Scientist: The starting design is a 63-residue minibinder against the substrate-binding protein of a Veillonella LysR family transcriptional regulator.

Target: MHQRVKKIFLRSEPICLVTSKHCNCNRLASIPQIRYTTDPSLYAIMDTWWEQNYTTPPNSGLYLDTMETCRRFIQKNLGWSILPYTGLEYFADDIRIEPLYWNDGIAIERETNLYYHPHKPQRKAVQAFIDYVQQHI

Starting design: MKKKKRKKKRKKAIKDLIKEALKEGDYPLVTLIKRFQALLNGYPDLDITIKVGDFKIESSPTR

A model of the two together, with the target as the first chain:
């Protein structure tokens, strides 16, 4: 019998529309979209959500290398983006955070998981890490 | 009070895990433990997918 990969859930977080509180954001299509280096699945979310809500392309904006820089640019009212929730609370005084939904009303979320191949025997340090993760998630 | 005690216990436990990994010379495991610690602390700028030995931490849409 072949070994199965084990999966441990670590966290889930909503995907959010993020705009400046100083933004007149009734016309999102006219405001620069900021993109950043991330996983292809998050790009697919961005594109799918836009297509659900708009018939024209988003305003071509900025491409930044990190989510951190993206959050700071939004804080300075330089554009809007779609970001995972984690880390946004540090900017709450300056930004608006709106959870996103698919067309059927289900919240757009992403899940972070730990995957591993169970081996027997595991080295002591590896087993201690696995045990801790399983007890403290 | 309970929250402070849990955070301190967690920090010590993570430190002990890193110490054990270092004793075995398993630096990839040290990296993995540090990534897990950052995730528990709510650090937002994690590399979403990391593969370390037989382990992978990966973020993906729920559907």
């Amino acid at each position: 019998m072949h070994q199965r990969v084990k999966k441990i859930f670590l966290r889930s977080e909503p995907i959010c529309l993020v705009t400046s509180k100083h933004c007149n954001c009734n016309r999102l299509a006219s405001i620069p979209q900021i993109r950043y280096t991330t996983d292809p699945s998050l790009y697919a979310i961005m594109d799918t959500w836009w297509e659900q809500n708009y018939t024209t392309p988003p305003n071509s904006g900025l491409y930044l290398d990190t989510m951190e820089t993206c959050r700071r640019f939004i804080q300075k009212n330089l554009g809007w983006s779609i970001l995972p929730y984690t880390g946004l609370e540090y900017f709450a005084d300056d930004i608006r955070i709106e959870p996103l939904y698919w067309n059927d009303g289900i919240a757009i979320e992403r899940e972070t998981n730990l995957y591993y191949h169970p081996h027997k025997p595991q080295r002591k340090a590896v087993q201690a890490f696995i045990d801790y993760v399983q007890q403290h998630i | 009070m309970k929250k402070k005690k849990r955070k301190k216990k967690r920090k010590k436990a993570i430190k002990d895990l890193i110490k054990e990994a270092l004793k075995e010379g398993d630096y990839p495991l040290v990296t993995l433990i540090k990534r897990f610690q950052a995730l528990l602390n709510g650090y937002p700028d994690l590399d979403i997918t990391i593969k370390v030995g037989d382990f992978k931490i990966e973020s993906s849409p729920t559907r």

How does it sit?

Colleague: Its two helices lie against the target's helix around F129, while binder residues 56 to 62 run alongside target residues 109 to 115, paired through backbone hydrogen bonds. All structures and binding outcomes here are computed, and none has been measured.

Scientist: Binder T62 touches target E109 and R110. What predicted verdict would you give T to V at position 62?

Colleague: Neutral; modelled binding is flat. Valine keeps the backbone hydrogen bond to E109 and adds contact with target E111, so the hydroxyl seems dispensable. The parent sequence stays.

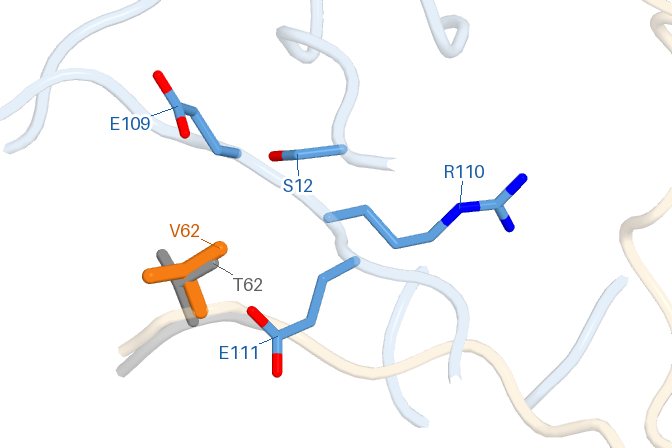
T to V at position 62 near target E109, R110 and E111, with the old side chain gray, the new one orange and target residues blue. These views use one predicted model apiece and draw its polar contacts as dashes; the discussion ignores those that don't recur across predictions.

Scientist: Binder P61 rests on target S41 and I45. Any predicted benefit from P to M at position 61?

Colleague: No benefit, no harm. Methionine also reaches target I15 and R110, but binder I57 loses target L10 and binder T62 loses R110. The gains and losses may cancel.

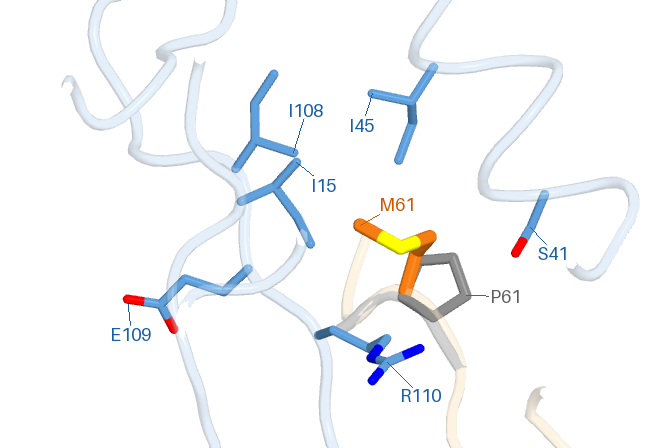
P to M at position 61, with target I15, S41, I45 and R110.

Scientist: In a binder loop, P44 meets target R71, T86 and G87. Is P to F at position 44 a gain-of-affinity substitution?

Colleague: No, predicted affinity is unchanged. The ring finds no stable partner, and binder D45 loses its salt bridge to R71, which suggests these loop contacts carry little weight.

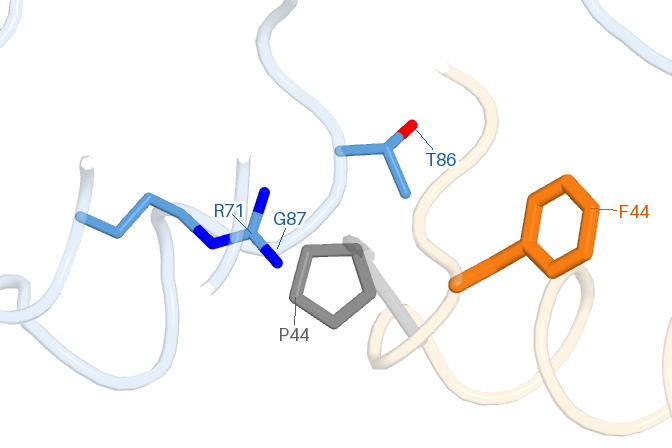
P to F at position 44, with target R71, T86 and G87.

Scientist: Binder E20, in the first helix, touches target A125 and forms a salt bridge with K124. Your verdict on E to A at position 20?

Colleague: Neutral in the prediction. Alanine keeps only the A125 contact. Water competes for charged groups, which may make this bridge cheap to lose.

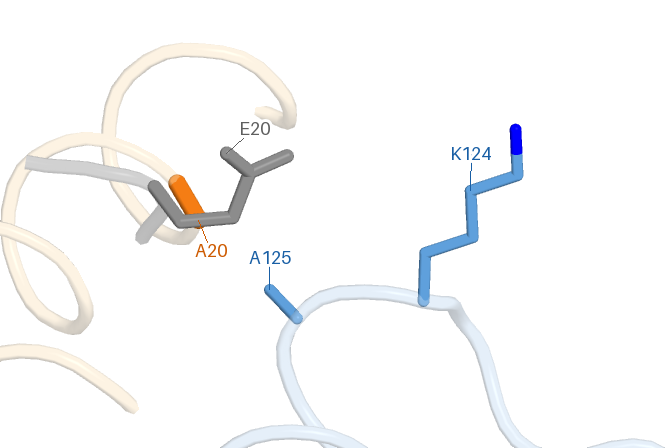
E to A at position 20, with target K124 and A125.

Scientist: Binder loop residue I48 leans on target D39. Any benefit from I to V at position 48?

Colleague: None is predicted, and no harm. The shorter valine has no consistent target contact, but a hydrocarbon against a carboxylate probably offered little anyway.

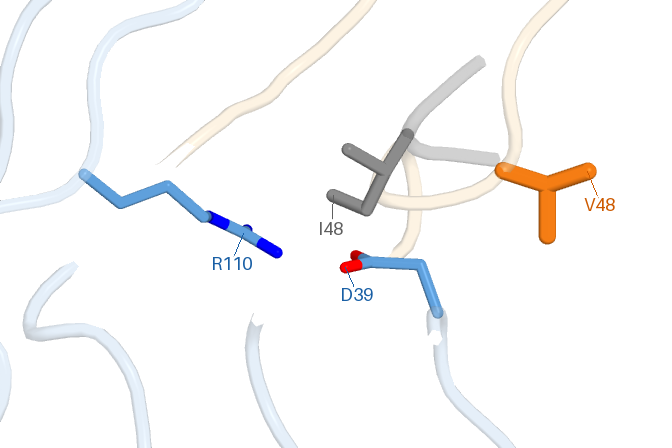
I to V at position 48, with target D39 and R110.

Scientist: Binder L39, in the second helix, contacts target L10, R11 and T112. Does L to Y at position 39 gain affinity?

Colleague: No, computed affinity holds level. Tyrosine keeps L10 and R11 but loses T112. There seems to be room for a ring, without any reward for it.

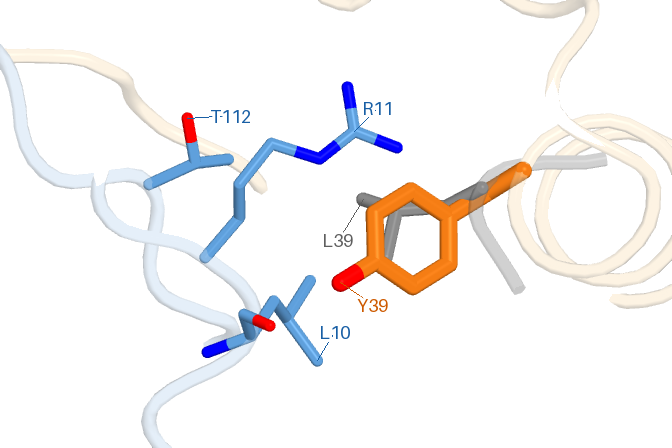
L to Y at position 39, with target L10, R11 and T112.

Scientist: Binder L29, in that same helix, sits against target A125, V126 and F129. How do you judge L to N at position 29?

Colleague: Strongly unfavourable; predicted binding drops a long way. Asparagine retains only A125, and the helical contacts rearrange, with binder L17 leaving F129. A polar amide probably suits this hydrophobic patch poorly. The leucine stays.

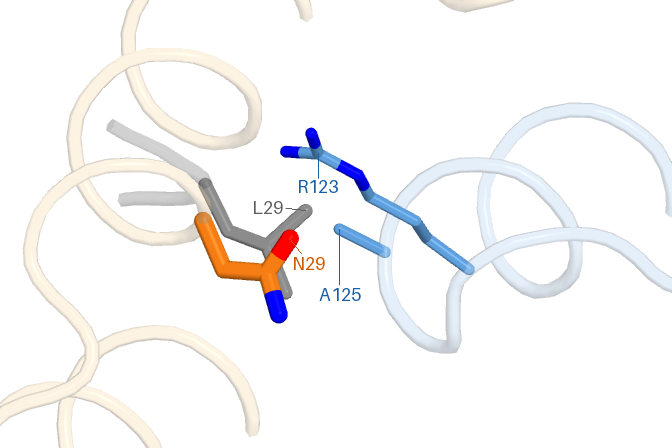
L to N at position 29, with the old binder laid onto the new pose and target R123 and A125 drawn.

Scientist: Binder A13, in the first helix, touches target Y132. Any benefit from A to G at position 13?

Colleague: No predicted benefit or harm. Glycine only grazes Y132, and binder E20 loses its bridge to target K124. Neither contact appears essential.

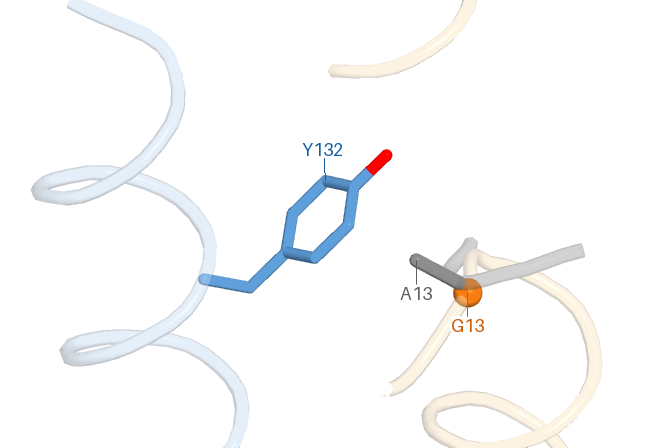
A to G at position 13, with target Y132.

Scientist: Back to binder E20 and its bridge to target K124. Is E to Q at position 20 a gain-of-affinity substitution?

Colleague: No, modelled affinity stays put. Glutamine touches target K124 and A125 without the salt bridge. As with alanine, the charge looks optional.

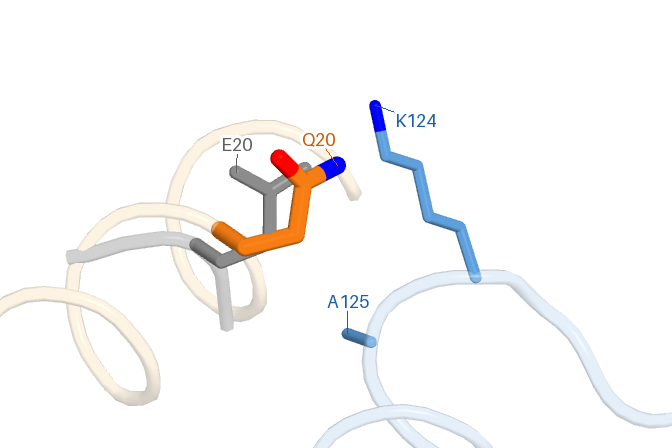
E to Q at position 20, with target K124 and A125.

Scientist: On the binder's strand, S59 contacts target R110 and hydrogen-bonds to T112. Your verdict on S to D at position 59?

Colleague: Unfavourable; predicted binding goes down, although aspartate keeps those contacts and adds a salt bridge with R110. The contacts don't explain the loss. Perhaps stripping water from the charge costs too much, or aspartate's weak preference for strands matters. Serine remains in the parent sequence.

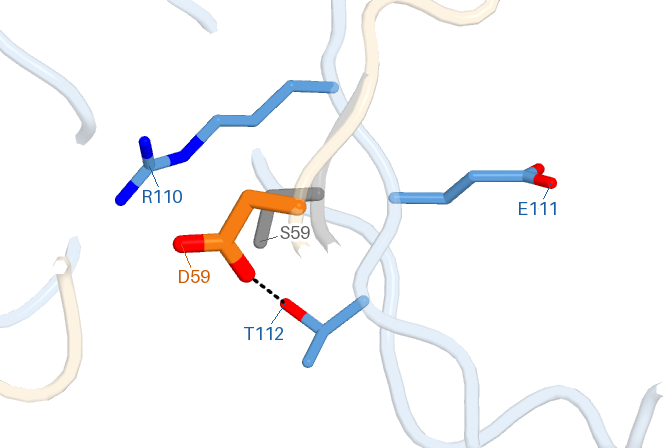
S to D at position 59, with target R110, E111 and T112.

Scientist: Binder F55, also on the strand, nestles among target L114, Y116, V126, F129 and I130. Any benefit from F to H at position 55?

Colleague: None. It's a severe predicted liability, and the binder can no longer be placed reliably. Histidine is smaller and more polar, so it likely cannot replace phenylalanine in this hydrophobic pocket.

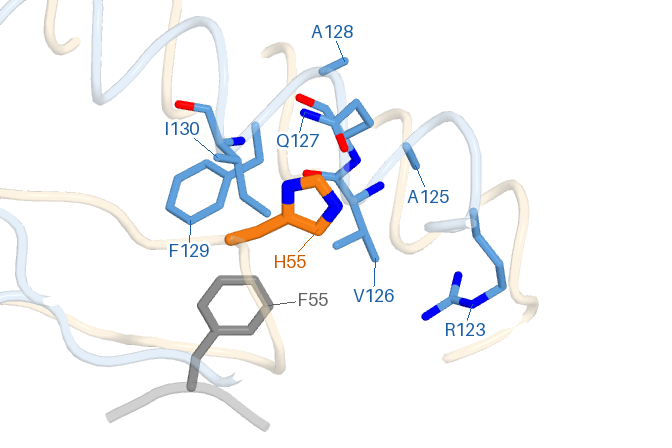
F to H at position 55, laid onto the earlier design's pose, with target V126, F129 and I130.

Scientist: Return to binder L39, against target L10, R11 and T112. Is L to V at position 39 a gain-of-affinity substitution?

Colleague: Yes, predicted affinity improves, and this becomes the parent sequence. Valine keeps those partners, while binder F36 gains target L114 and binder L40 gains target L10. Some contacts go, including binder L29 with target F129 and binder I57 with L10. A compact side chain may let the helix settle better than leucine or tyrosine does.

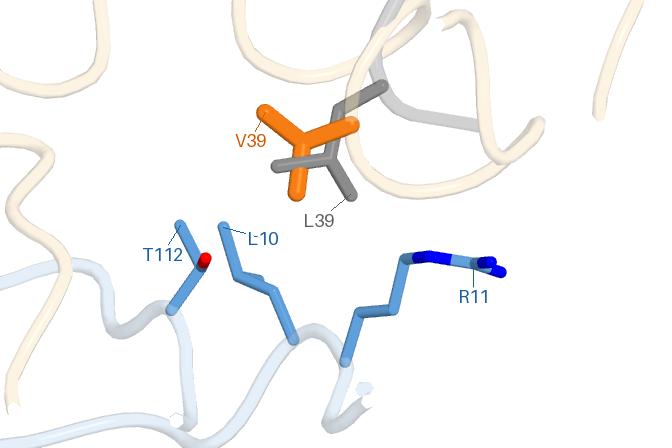
L to V at position 39, with target L10, R11 and T112.

Scientist: The binder's terminal R63 lies on target W102 and forms a salt bridge with D104. What about R to A at position 63?

Colleague: Neutral; computed binding matches the new parent sequence. Alanine holds neither contact, so this possibly mobile end seems to contribute little.

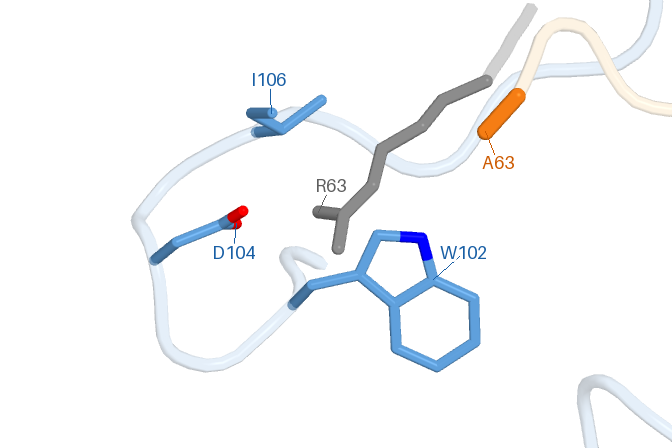
R to A at position 63, with target W102 and D104.

Scientist: Binder I57, on the strand, touches target L114. Any benefit from I to Y at position 57?

Colleague: None. The predicted loss is large, and this candidate has no trustworthy binding arrangement. The bulky ring and its hydroxyl probably cannot fit here without disturbing the strand pairing.

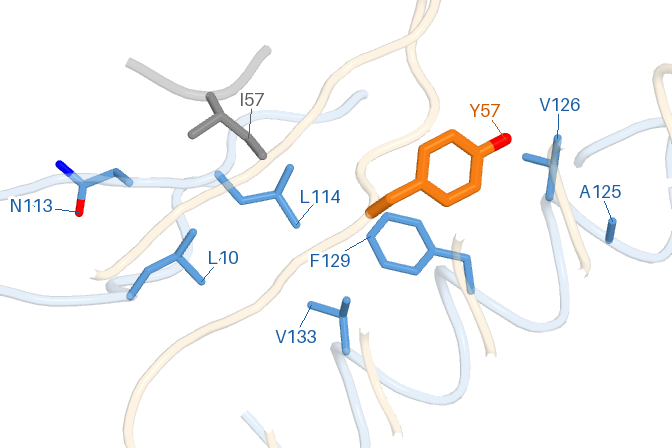
I to Y at position 57, laid onto the earlier design's pose, with target L10, L114 and F129.

Scientist: Binder E24, in the first helix, forms a salt bridge with target R123 and hydrogen-bonds to the backbone of K124 and A125. Does E to I at position 24 gain affinity?

Colleague: No, predicted affinity is unchanged. Isoleucine simply rests on A125. The lost polar bonds may have been worth little more than bonds to water.

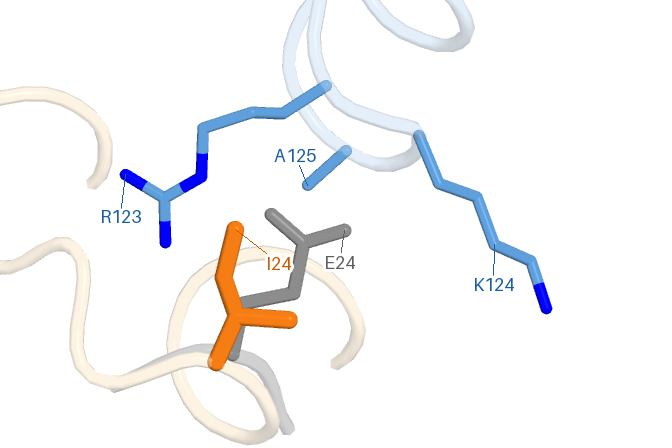
E to I at position 24, with target R123, K124 and A125.

Scientist: Binder loop residue Y43 just brushes target T86. Your verdict on Y to R at position 43?

Colleague: Neutral; modelled binding is flat. Arginine hydrogen-bonds to target Y90, while binder D47 comes near the like-charged target D39, possibly offsetting any gain.

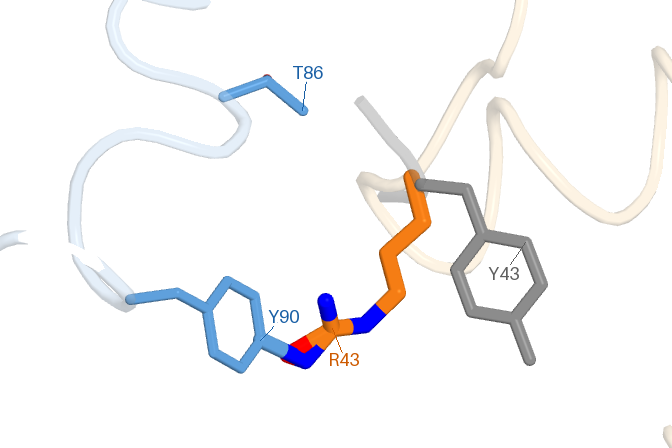
Y to R at position 43, with target T86 and Y90.

Scientist: And from that same light touch on target T86, any benefit from Y to W at position 43?

Colleague: No benefit or harm is predicted. Tryptophan also only skims T86, so this position seems peripheral. The parent sequence keeps tyrosine.

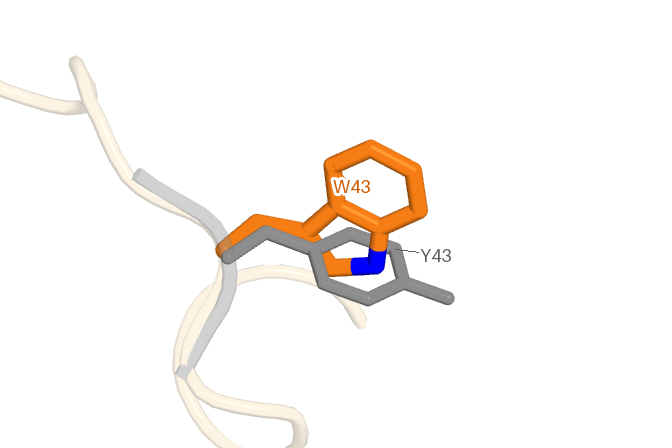
Y to W at position 43, with no target residue close enough to draw.

Scientist: Binder S59 now touches target R110 and hydrogen-bonds to T112 and, through backbone, to S41. Is S to T at position 59 a gain-of-affinity substitution?

Colleague: Yes, predicted affinity improves, and it is carried forward. Threonine keeps R110 and the T112 bond but loses the S41 bond, so contacts alone don't account for the gain. It keeps a neutral hydroxyl, unlike aspartate, and its branching near the backbone may steady the strand.

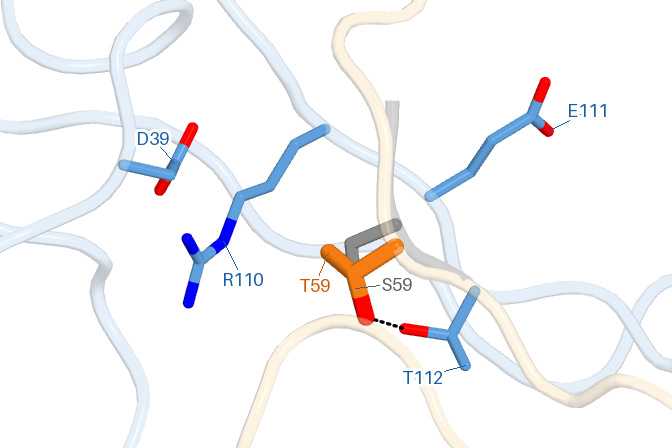
S to T at position 59, with target R110, E111 and T112.

Scientist: Which candidate is best overall?

Colleague: That one, combining L to V at position 39 with S to T at position 59. Its interface is confidently modelled, and its predicted binding is far better than the starting design's.

Final design: MKKKKRKKKRKKAIKDLIKEALKEGDYPLVTLIKRFQAVLNGYPDLDITIKVGDFKIETSPTR

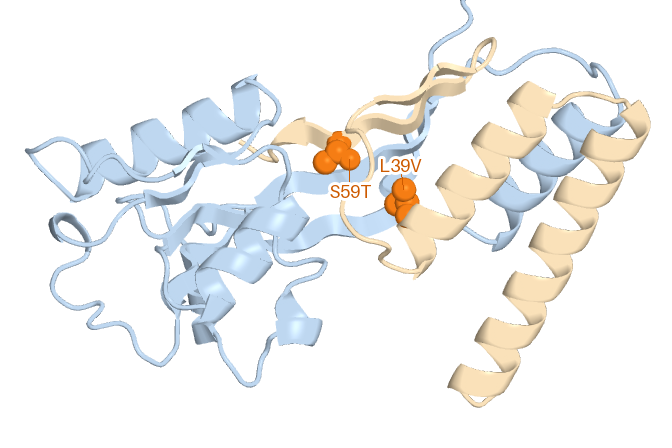
The whole final complex, with the target pale blue, the binder pale orange and side chains that differ from the start as orange spheres.

Scientist: So what does this target want from a binder?

Colleague: The predictions favour a hydrophobic core beside a paired strand. Keep binder F55 among target L114, V126 and F129, I57 against L114, and L29 against A125 and V126. Binder L17, L32, I33 and F36 also cover target F129, though they were never varied. Compact, branched side chains are favoured at two sites: valine at binder position 39, against target L10, and threonine at 59, bonding to target T112.

Binder positions 13, 20, 24, 43, 44, 48 and 61 to 63 tolerate the individual substitutions tried, even those that remove salt bridges. The predictions argue against polar replacements at 29 and 55, a bulky ring at 57 and a negative charge at 59.